# Side-chain changes in a minibinder against an Mth938-like protein

The target was the Mth938-like domain-containing protein.

Target sequence: MAVPKIDSYHFGMIVIDGRPYLRDVIIYPDRVEGKWWREEGHSVAPADVWEVLQSPPEVLVIGQGSAGRMEVPDETRQRLRQAGIEVIAEPTARACETYHRLCEKRRVVAALHLTC

Starting binder sequence: NLEFYSKLFKYIYKIIKYILNDDDDDDDEERQFYEHYLKLYKKDPKEFEKILIEIYYDAASYALDYARENKDEEGEKILDEDKDEMEELFRRRQ

In silico complex, binder last:
């Protein structure tokens, strides 16, 4: 039962285990959620990572979009840290690299915004 | 040749929407995708072409395999017809 592998990322499309995704994704250790929806398109509220908070990983990697413009507010960061989760928020290409480095060593979830 | 890449891009997006079985027709995401790659084409045509070709082959390969695995003859026909059209457009680019 191997963790999902990111094959490639380009603006607006990510390929995971050979499957392309056109919408934002959350990569869990055992599955990929292909339609990660948020109430605000460029901000991550605690409700947008509710499932992550209910089953905390060691690390949550957040891809902030191609230019890093998606915000992770202090409220959300505090809630994640209070749950014992290390938060790494980066532009999505870098977030994919961070996921690659960590995904086989630690229990990692990646929430990735694919566009601006 | 912007017209060629616009057609290739629309074909790629059509393939991806088939794979996702996405009936939710949200034009904003398609427009953002299209506008980004047009801007990239103007800024760096070689990088644009490299990325677009990668996206095309990733999407087409997966979509055709998916249609075959699910015995979707209609999907397979659509993908084969679009593949021939795209290869003709590649030839015209040369």
């Amino acid at each position: 039962m191997a963790v999902p592998k990111i094959d490639s990322y380009h603006f607006g499309m990510i390929v995971i285990d050979g499957r392309p995704y056109l919408r934002d994704v959350i990569i869990y250790p055992d599955r990929v959620e292909g339609k990660w929806w948020r109430e605000e398109g460029h901000s991550v509220a605690p409700a947008d990572v509710w499932e992550v908070l209910q089953s905390p990983p060691e690390v949550l990697v957040i891809g902030q979009g191609s230019a890093g413009r998606m915000e992770v507010p202090d409220e959300t960061r505090q809630r994640l840290r209070q749950a014992g989760i290390e938060v790494i928020a980066e532009p999505t290409a870098r977030a994919c690299e961070t996921y690659h480095r960590l995904c086989e060593k630690r229990r990692v979830v990646a929430a990735l915004h694919l566009t601006c | 040749n912007l017209e060629f890449y616009s057609k290739l891009f629309k074909y790629i997006y059509k393939i991806i929407k088939y794979i996702l079985n996405d009936d939710d027709d949200d034009d904003d995401e398609e427009r953002q995708f299209y506008e980004h790659y047009l801007k990239l084409y103007k800024k760096d045509p070689k990088e644009f072409e490299k990325i677009l070709i990668e996206i095309y082959y990733d999407a087409a390969s997966y979509a055709l395999d998916y249609a075959r695995e699910n015995k979707d003859e209609e999907g397979e026909k659509i993908l084969d017809e679009d593949k021939d059209e795209m290869e003709e457009l590649f030839r015209r680019r040369q």

All structures and binding outcomes described here were computed predictions, and none came from an experiment.

## 1. H36R+E54D

Applied to the starting binder, H36R+E54D was predicted to be detrimental to binding. Binder H36, in helix 2, had rested against target F11, while E54, in helix 3, had hydrogen-bonded to target H10. The variant could not be placed reliably. A charged arginine may have suited the phenyl ring poorly, or the shorter aspartate may have fallen short of the histidine.

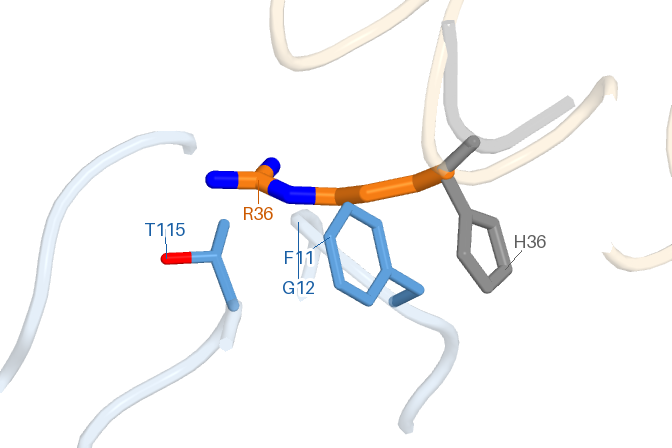
H36R overlaid on the earlier pose near target F11, G12 and T115, with the old side chain gray, the new one orange and target residues blue. In every panel, a dashed line is a polar contact in that particular model; the description keeps to bonds found in a majority of the models.

## 2. D22E

According to the prediction, the D22E variant bound about as well as the running best, and it was not adopted. Glutamate at this helix 1 position kept the salt bridge to target R23 and added packing against target R23 and K35, without evident benefit.

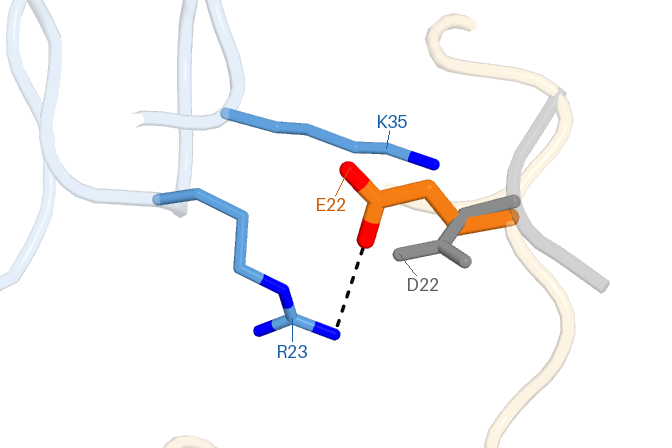
D22E beside target R23 and K35.

## 3. Y62R

Y62R was unfavorable for predicted binding. Binder Y62, in helix 3, had lain across target G18, R19 and P20, and no dependable pose emerged without it. Aromatic rings pack well on proline, and a flexible, charged side chain was probably a poor substitute.

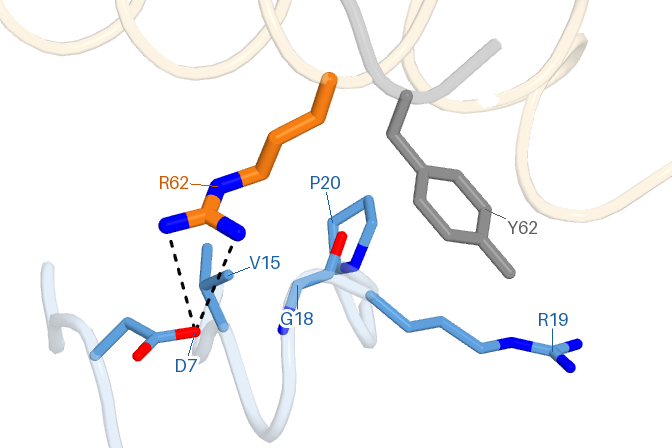
Y62R near target G18, R19 and P20.

## 4. H36M+Y62L

When H36M+Y62L was made, predicted binding went down and the placement became uncertain. Both binder positions lost a ring, one facing target F11 and the other target G18 to P20. Hydrophobic character alone seemed insufficient, although the two changes could not be separated.

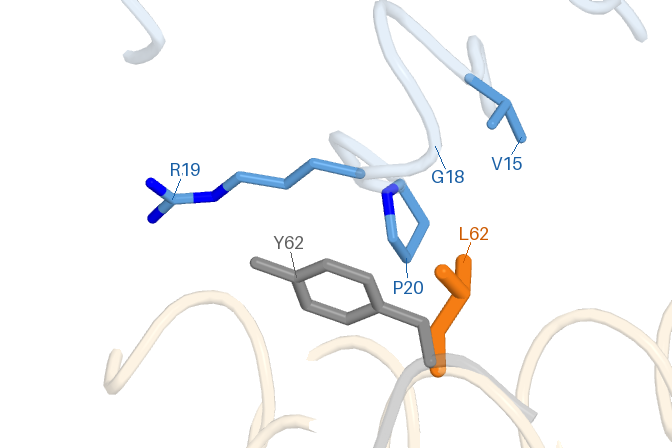
Y62L overlaid on the earlier pose near target G18, R19 and P20.

## 5. E29Q+F33L

Against the running best, E29Q+F33L likely lost on binding, and it gave no trustworthy pose. In binder helix 2, E29 had formed a salt bridge with target R23, and F33 had contacted target G12 and L22. Either the lost charge or the smaller hydrophobic side chain could have been responsible.

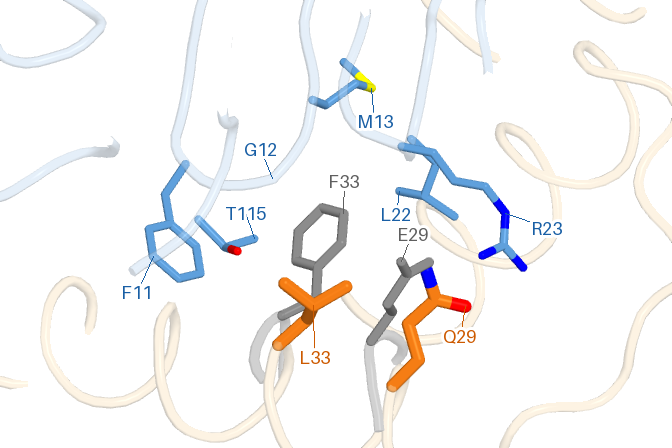
F33L and E29Q overlaid on the earlier pose near target G12, L22 and R23.

## 6. L2D

The comparison for L2D returned far better predicted binding, and this variant became the running best. Neither leucine nor aspartate at binder position 2 touched the target consistently. The only new interaction, binder K17 approaching the likewise positive target R23, did not explain the gain. Aspartate often stabilizes the amino-terminal end of a helix, so the effect may have arisen within helix 1.

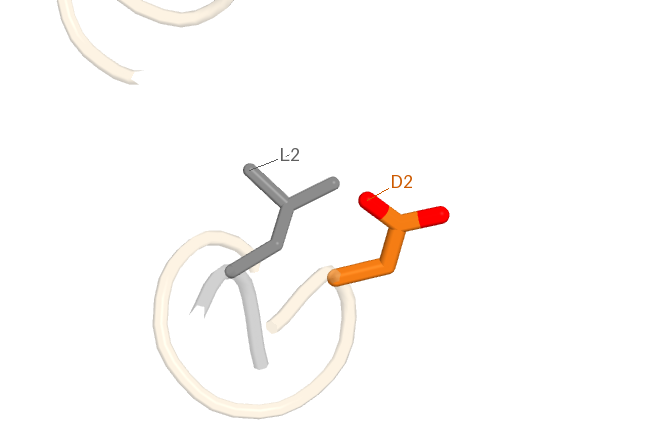
L2D with the old binder overlaid on the new pose and no target residue near enough to draw.

## 7. L20F+F33Y

Applied to the L2D binder, L20F+F33Y was predicted to be strongly detrimental. Binder L20, in helix 1, and F33 had both contacted target L22. The variant could not be positioned with confidence, perhaps because the added ring or hydroxyl crowded this shared patch.

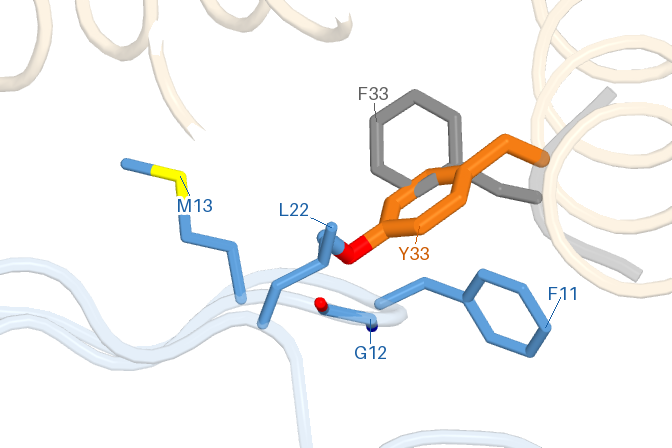
F33Y near target F11, G12, M13 and L22.

## 8. D58T+G75A

According to the prediction, the D58T+G75A variant bound worse than the running best. Threonine at binder position 58, in helix 3, touched target V15 just as aspartate had, and position 75, in helix 4, had no stable target contact in either form. The contacts therefore left the decline unexplained.

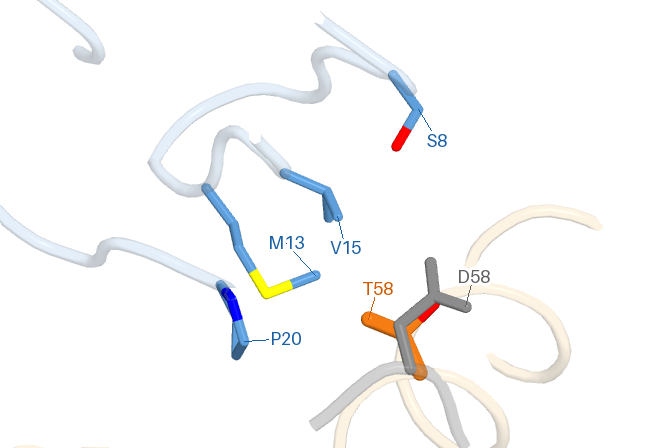
D58T near target S8, M13, V15 and P20.

## 9. I51K+Y62L

I51K+Y62L was highly unfavorable for predicted binding and left the pose unresolved. In binder helix 3, I51 had packed against target H10, and Y62 against target R19 and P20. Placing a charge at one packing site and removing the ring from the other could each have contributed.

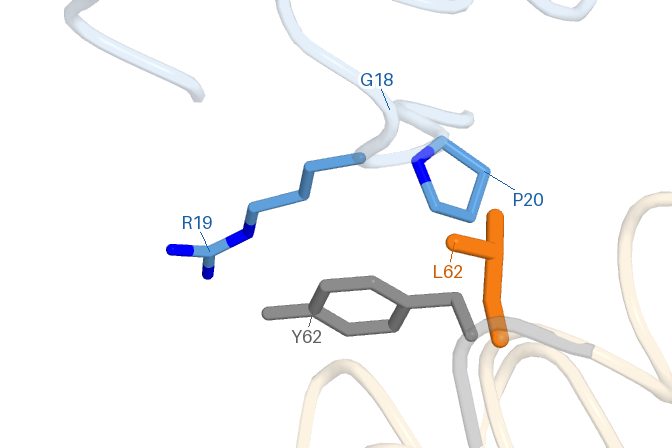
Y62L overlaid on the earlier pose beside target G18, R19 and P20.

## 10. D24E

With D24E, predicted binding fell. This binder loop residue kept its salt bridge to target R23 but no longer packed against it, and binder F33 lost contact with target L22. The extra methylene apparently disturbed the local fit despite preserving the charge.

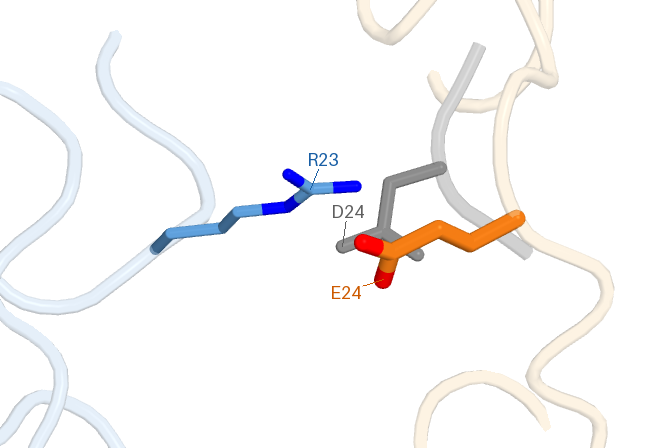
D24E beside target R23.

## 11. Y13L+A59I

Against the running best, Y13L+A59I likely won on binding, and both changes were carried forward. Binder position 13, in helix 1, gave up its contact with target L22, while position 59, in helix 3, went from no regular contact to grazing target M13 and P20.

Nearby, binder I19 gained packing on target L22, and binder L20 gained packing and a backbone hydrogen bond with target R23. The close approach of binder K17 to that arginine disappeared, as did binder D22's salt bridge to it and binder F33's contact with target G12. This resettling may have produced the improvement, but neither change was tested alone.

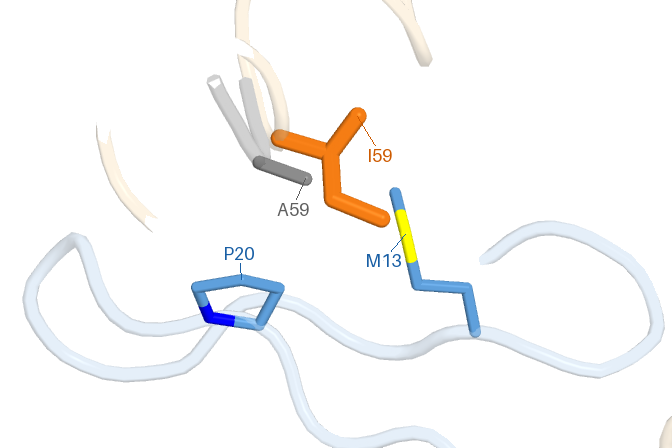
A59I near target M13 and P20.

## 12. L20Y+I55Y

The comparison for L20Y+I55Y returned far worse predicted binding. Binder L20 had engaged target L22 and R23, whereas Y20 packed only on L22 and hydrogen-bonded to its backbone. In helix 3, binder I55 had touched target M13, whereas Y55 spread over target H10, M13 and V15 and hydrogen-bonded to the backbone of the first two.

The pose shifted, however, and the binder lost the hydrogen bond from its Q32 to target T115, among other contacts. The tyrosines seemingly gained their interactions at the expense of the overall fit.

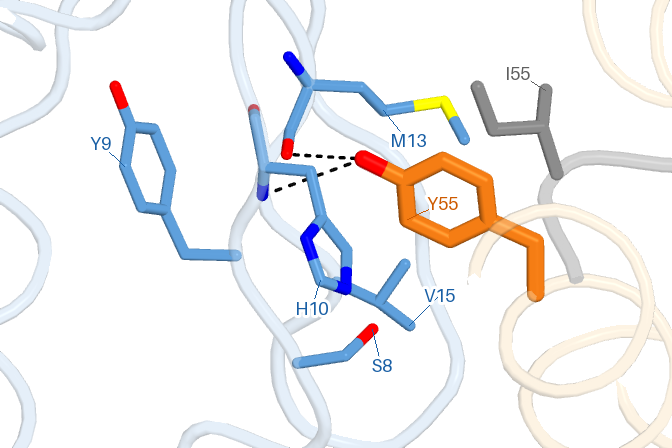
I55Y near target H10, M13 and V15.

## 13. I16L+I19L

Applied to the running best, I16L+I19L was predicted to be roughly neutral, and it was not retained. Both helix 1 positions still contacted target L22, and binder I59 now packed on target M13 and L22. This patch appeared to accept either aliphatic isomer.

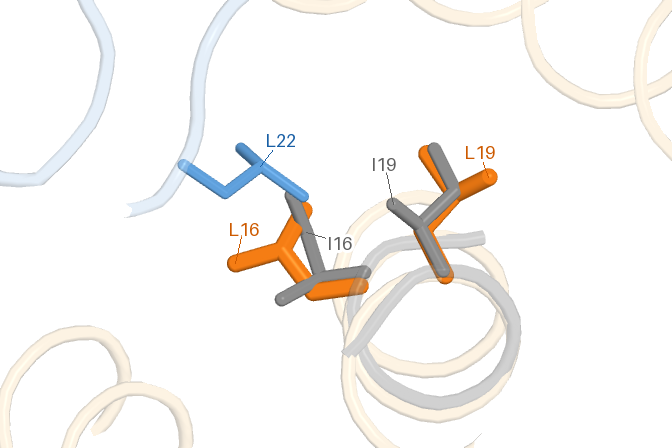
I19L and I16L beside target L22.

## 14. I55T

According to the prediction, the I55T variant bound far worse than the running best. Threonine still touched target M13, but binder D58 lost both its hydrogen bond to target S8 and its packing on target M13. A smaller, more polar side chain probably covered the methionine less well and unsettled the neighboring helical turn.

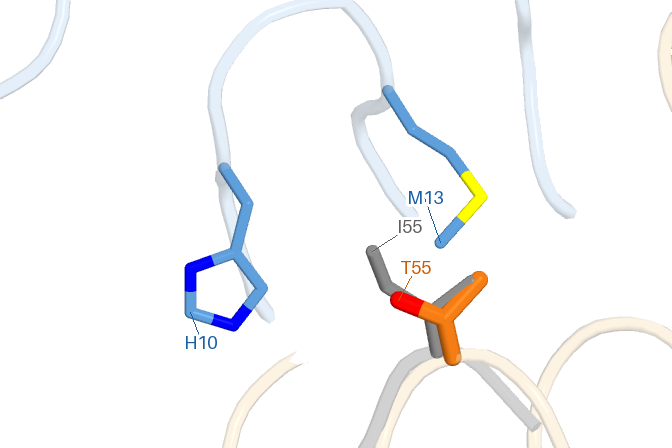
I55T near target H10 and M13.

## 15. L20W+D23I

L20W+D23I was markedly unfavorable for predicted binding. Binder W20 lay over target P20, Y21 and L22 but lacked leucine's contacts with target R23. Binder D23, in helix 1, had brushed target K35, whereas isoleucine made no lasting contact. Binder D22 and F33 gained interactions, while I19 lost target L22 and D58 lost target M13. Excess bulk at position 20 would fit all the aromatic variants there, though each carried a second change.

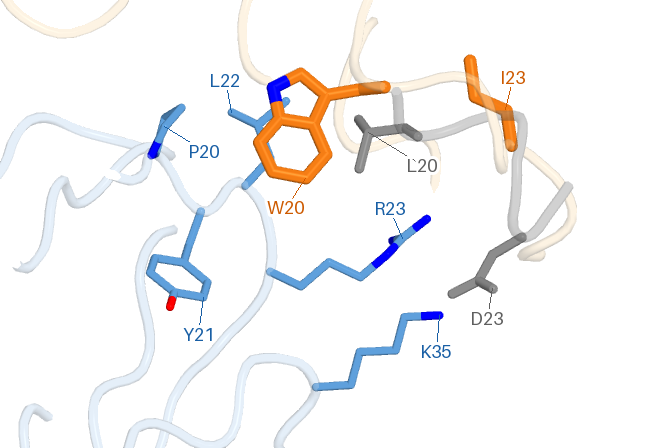
L20W and D23I near target P20, Y21, L22, R23 and K35.

## 16. H36V

When H36V was made, predicted binding dropped sharply and no credible pose remained. This change isolated the binder histidine that had packed on target F11. Together with the arginine and methionine variants, it suggested that the flat imidazole ring suited this site particularly well.

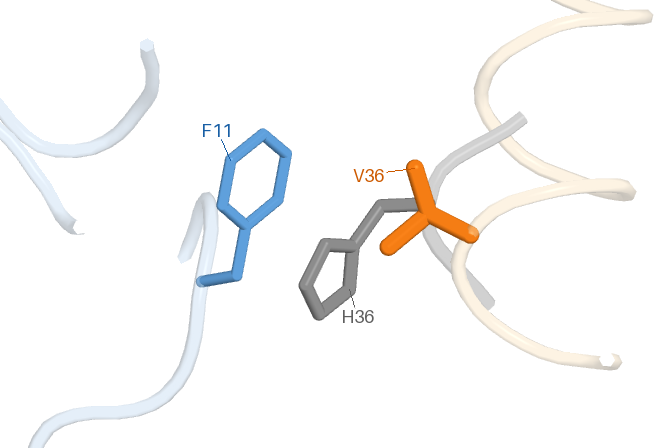
H36V overlaid on the earlier pose beside target F11.

## 17. I16L+Y62R

Against the running best, I16L+Y62R likely lost on binding by a wide margin. Binder L16 extended its contacts from target L22 to M13 and P20, while position 62 left target P20 for G18. Binder I19 and L20 gained contact with that proline, but I19 lost target L22 and L20 lost target R23. Y62R was the likelier cause, since it had been unfavorable alone and I16L had been tolerated alongside I19L.

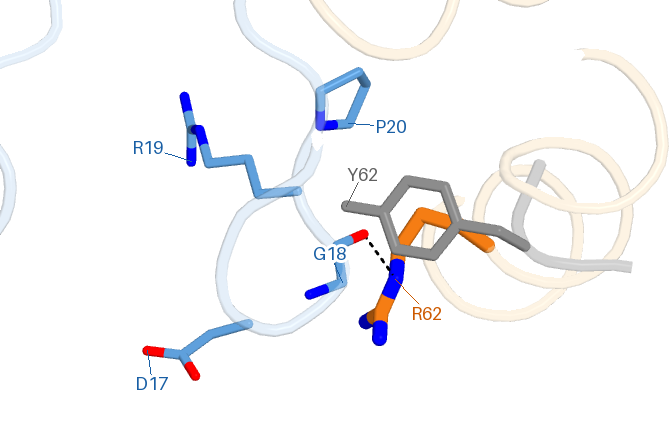
Y62R with the old binder overlaid on the new pose, near target G18, R19 and P20.

## What the predictions favored

The best design overall was L2D+Y13L+A59I, which had a confidently modelled interface and was predicted to bind far better than the starting binder.

Final binder sequence: NDEFYSKLFKYILKIIKYILNDDDDDDDEERQFYEHYLKLYKKDPKEFEKILIEIYYDIASYALDYARENKDEEGEKILDEDKDEMEELFRRRQ

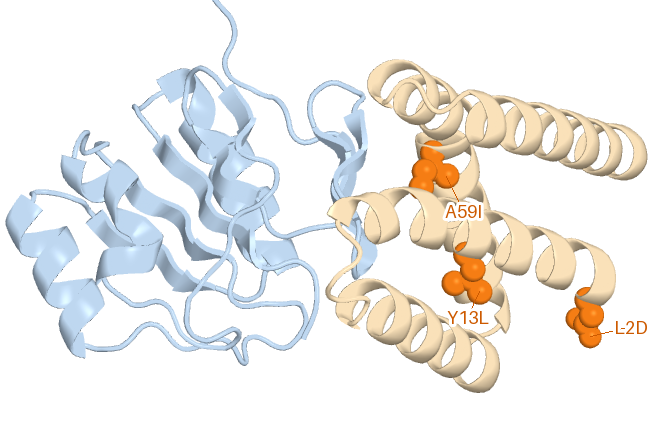
The final complex, with the target pale blue, the binder pale orange and the side chains that differ from the start as orange spheres.

The predictions favored three binder helices covering a largely nonpolar target surface. Helix 1 presented medium-sized aliphatic side chains at positions 16, 19 and 20 to target L22, with L20 also making a backbone hydrogen bond to target R23. Helix 2 met target F11 with Q32, H36 and Y37, of which Q32 hydrogen-bonded to target T115 and Y37 to the F11 backbone. Helix 3 placed I51 and E54 at target H10, I55 on target M13, D58 at target S8, M13 and V15, and Y62 on target P20.

Single changes gave the clearest support to histidine at binder position 36, isoleucine at 55, tyrosine at 62 and aspartate over glutamate at 24, as well as aspartate at 2, away from the interface. The predictions argued against removing the rings at 36 and 62 or making 55 small and polar. Less certainly, because the changes were paired, they disfavored aromatic bulk at 20 or 55 and lysine at 51. Extra contacts that displaced existing ones were no assurance of better predicted binding.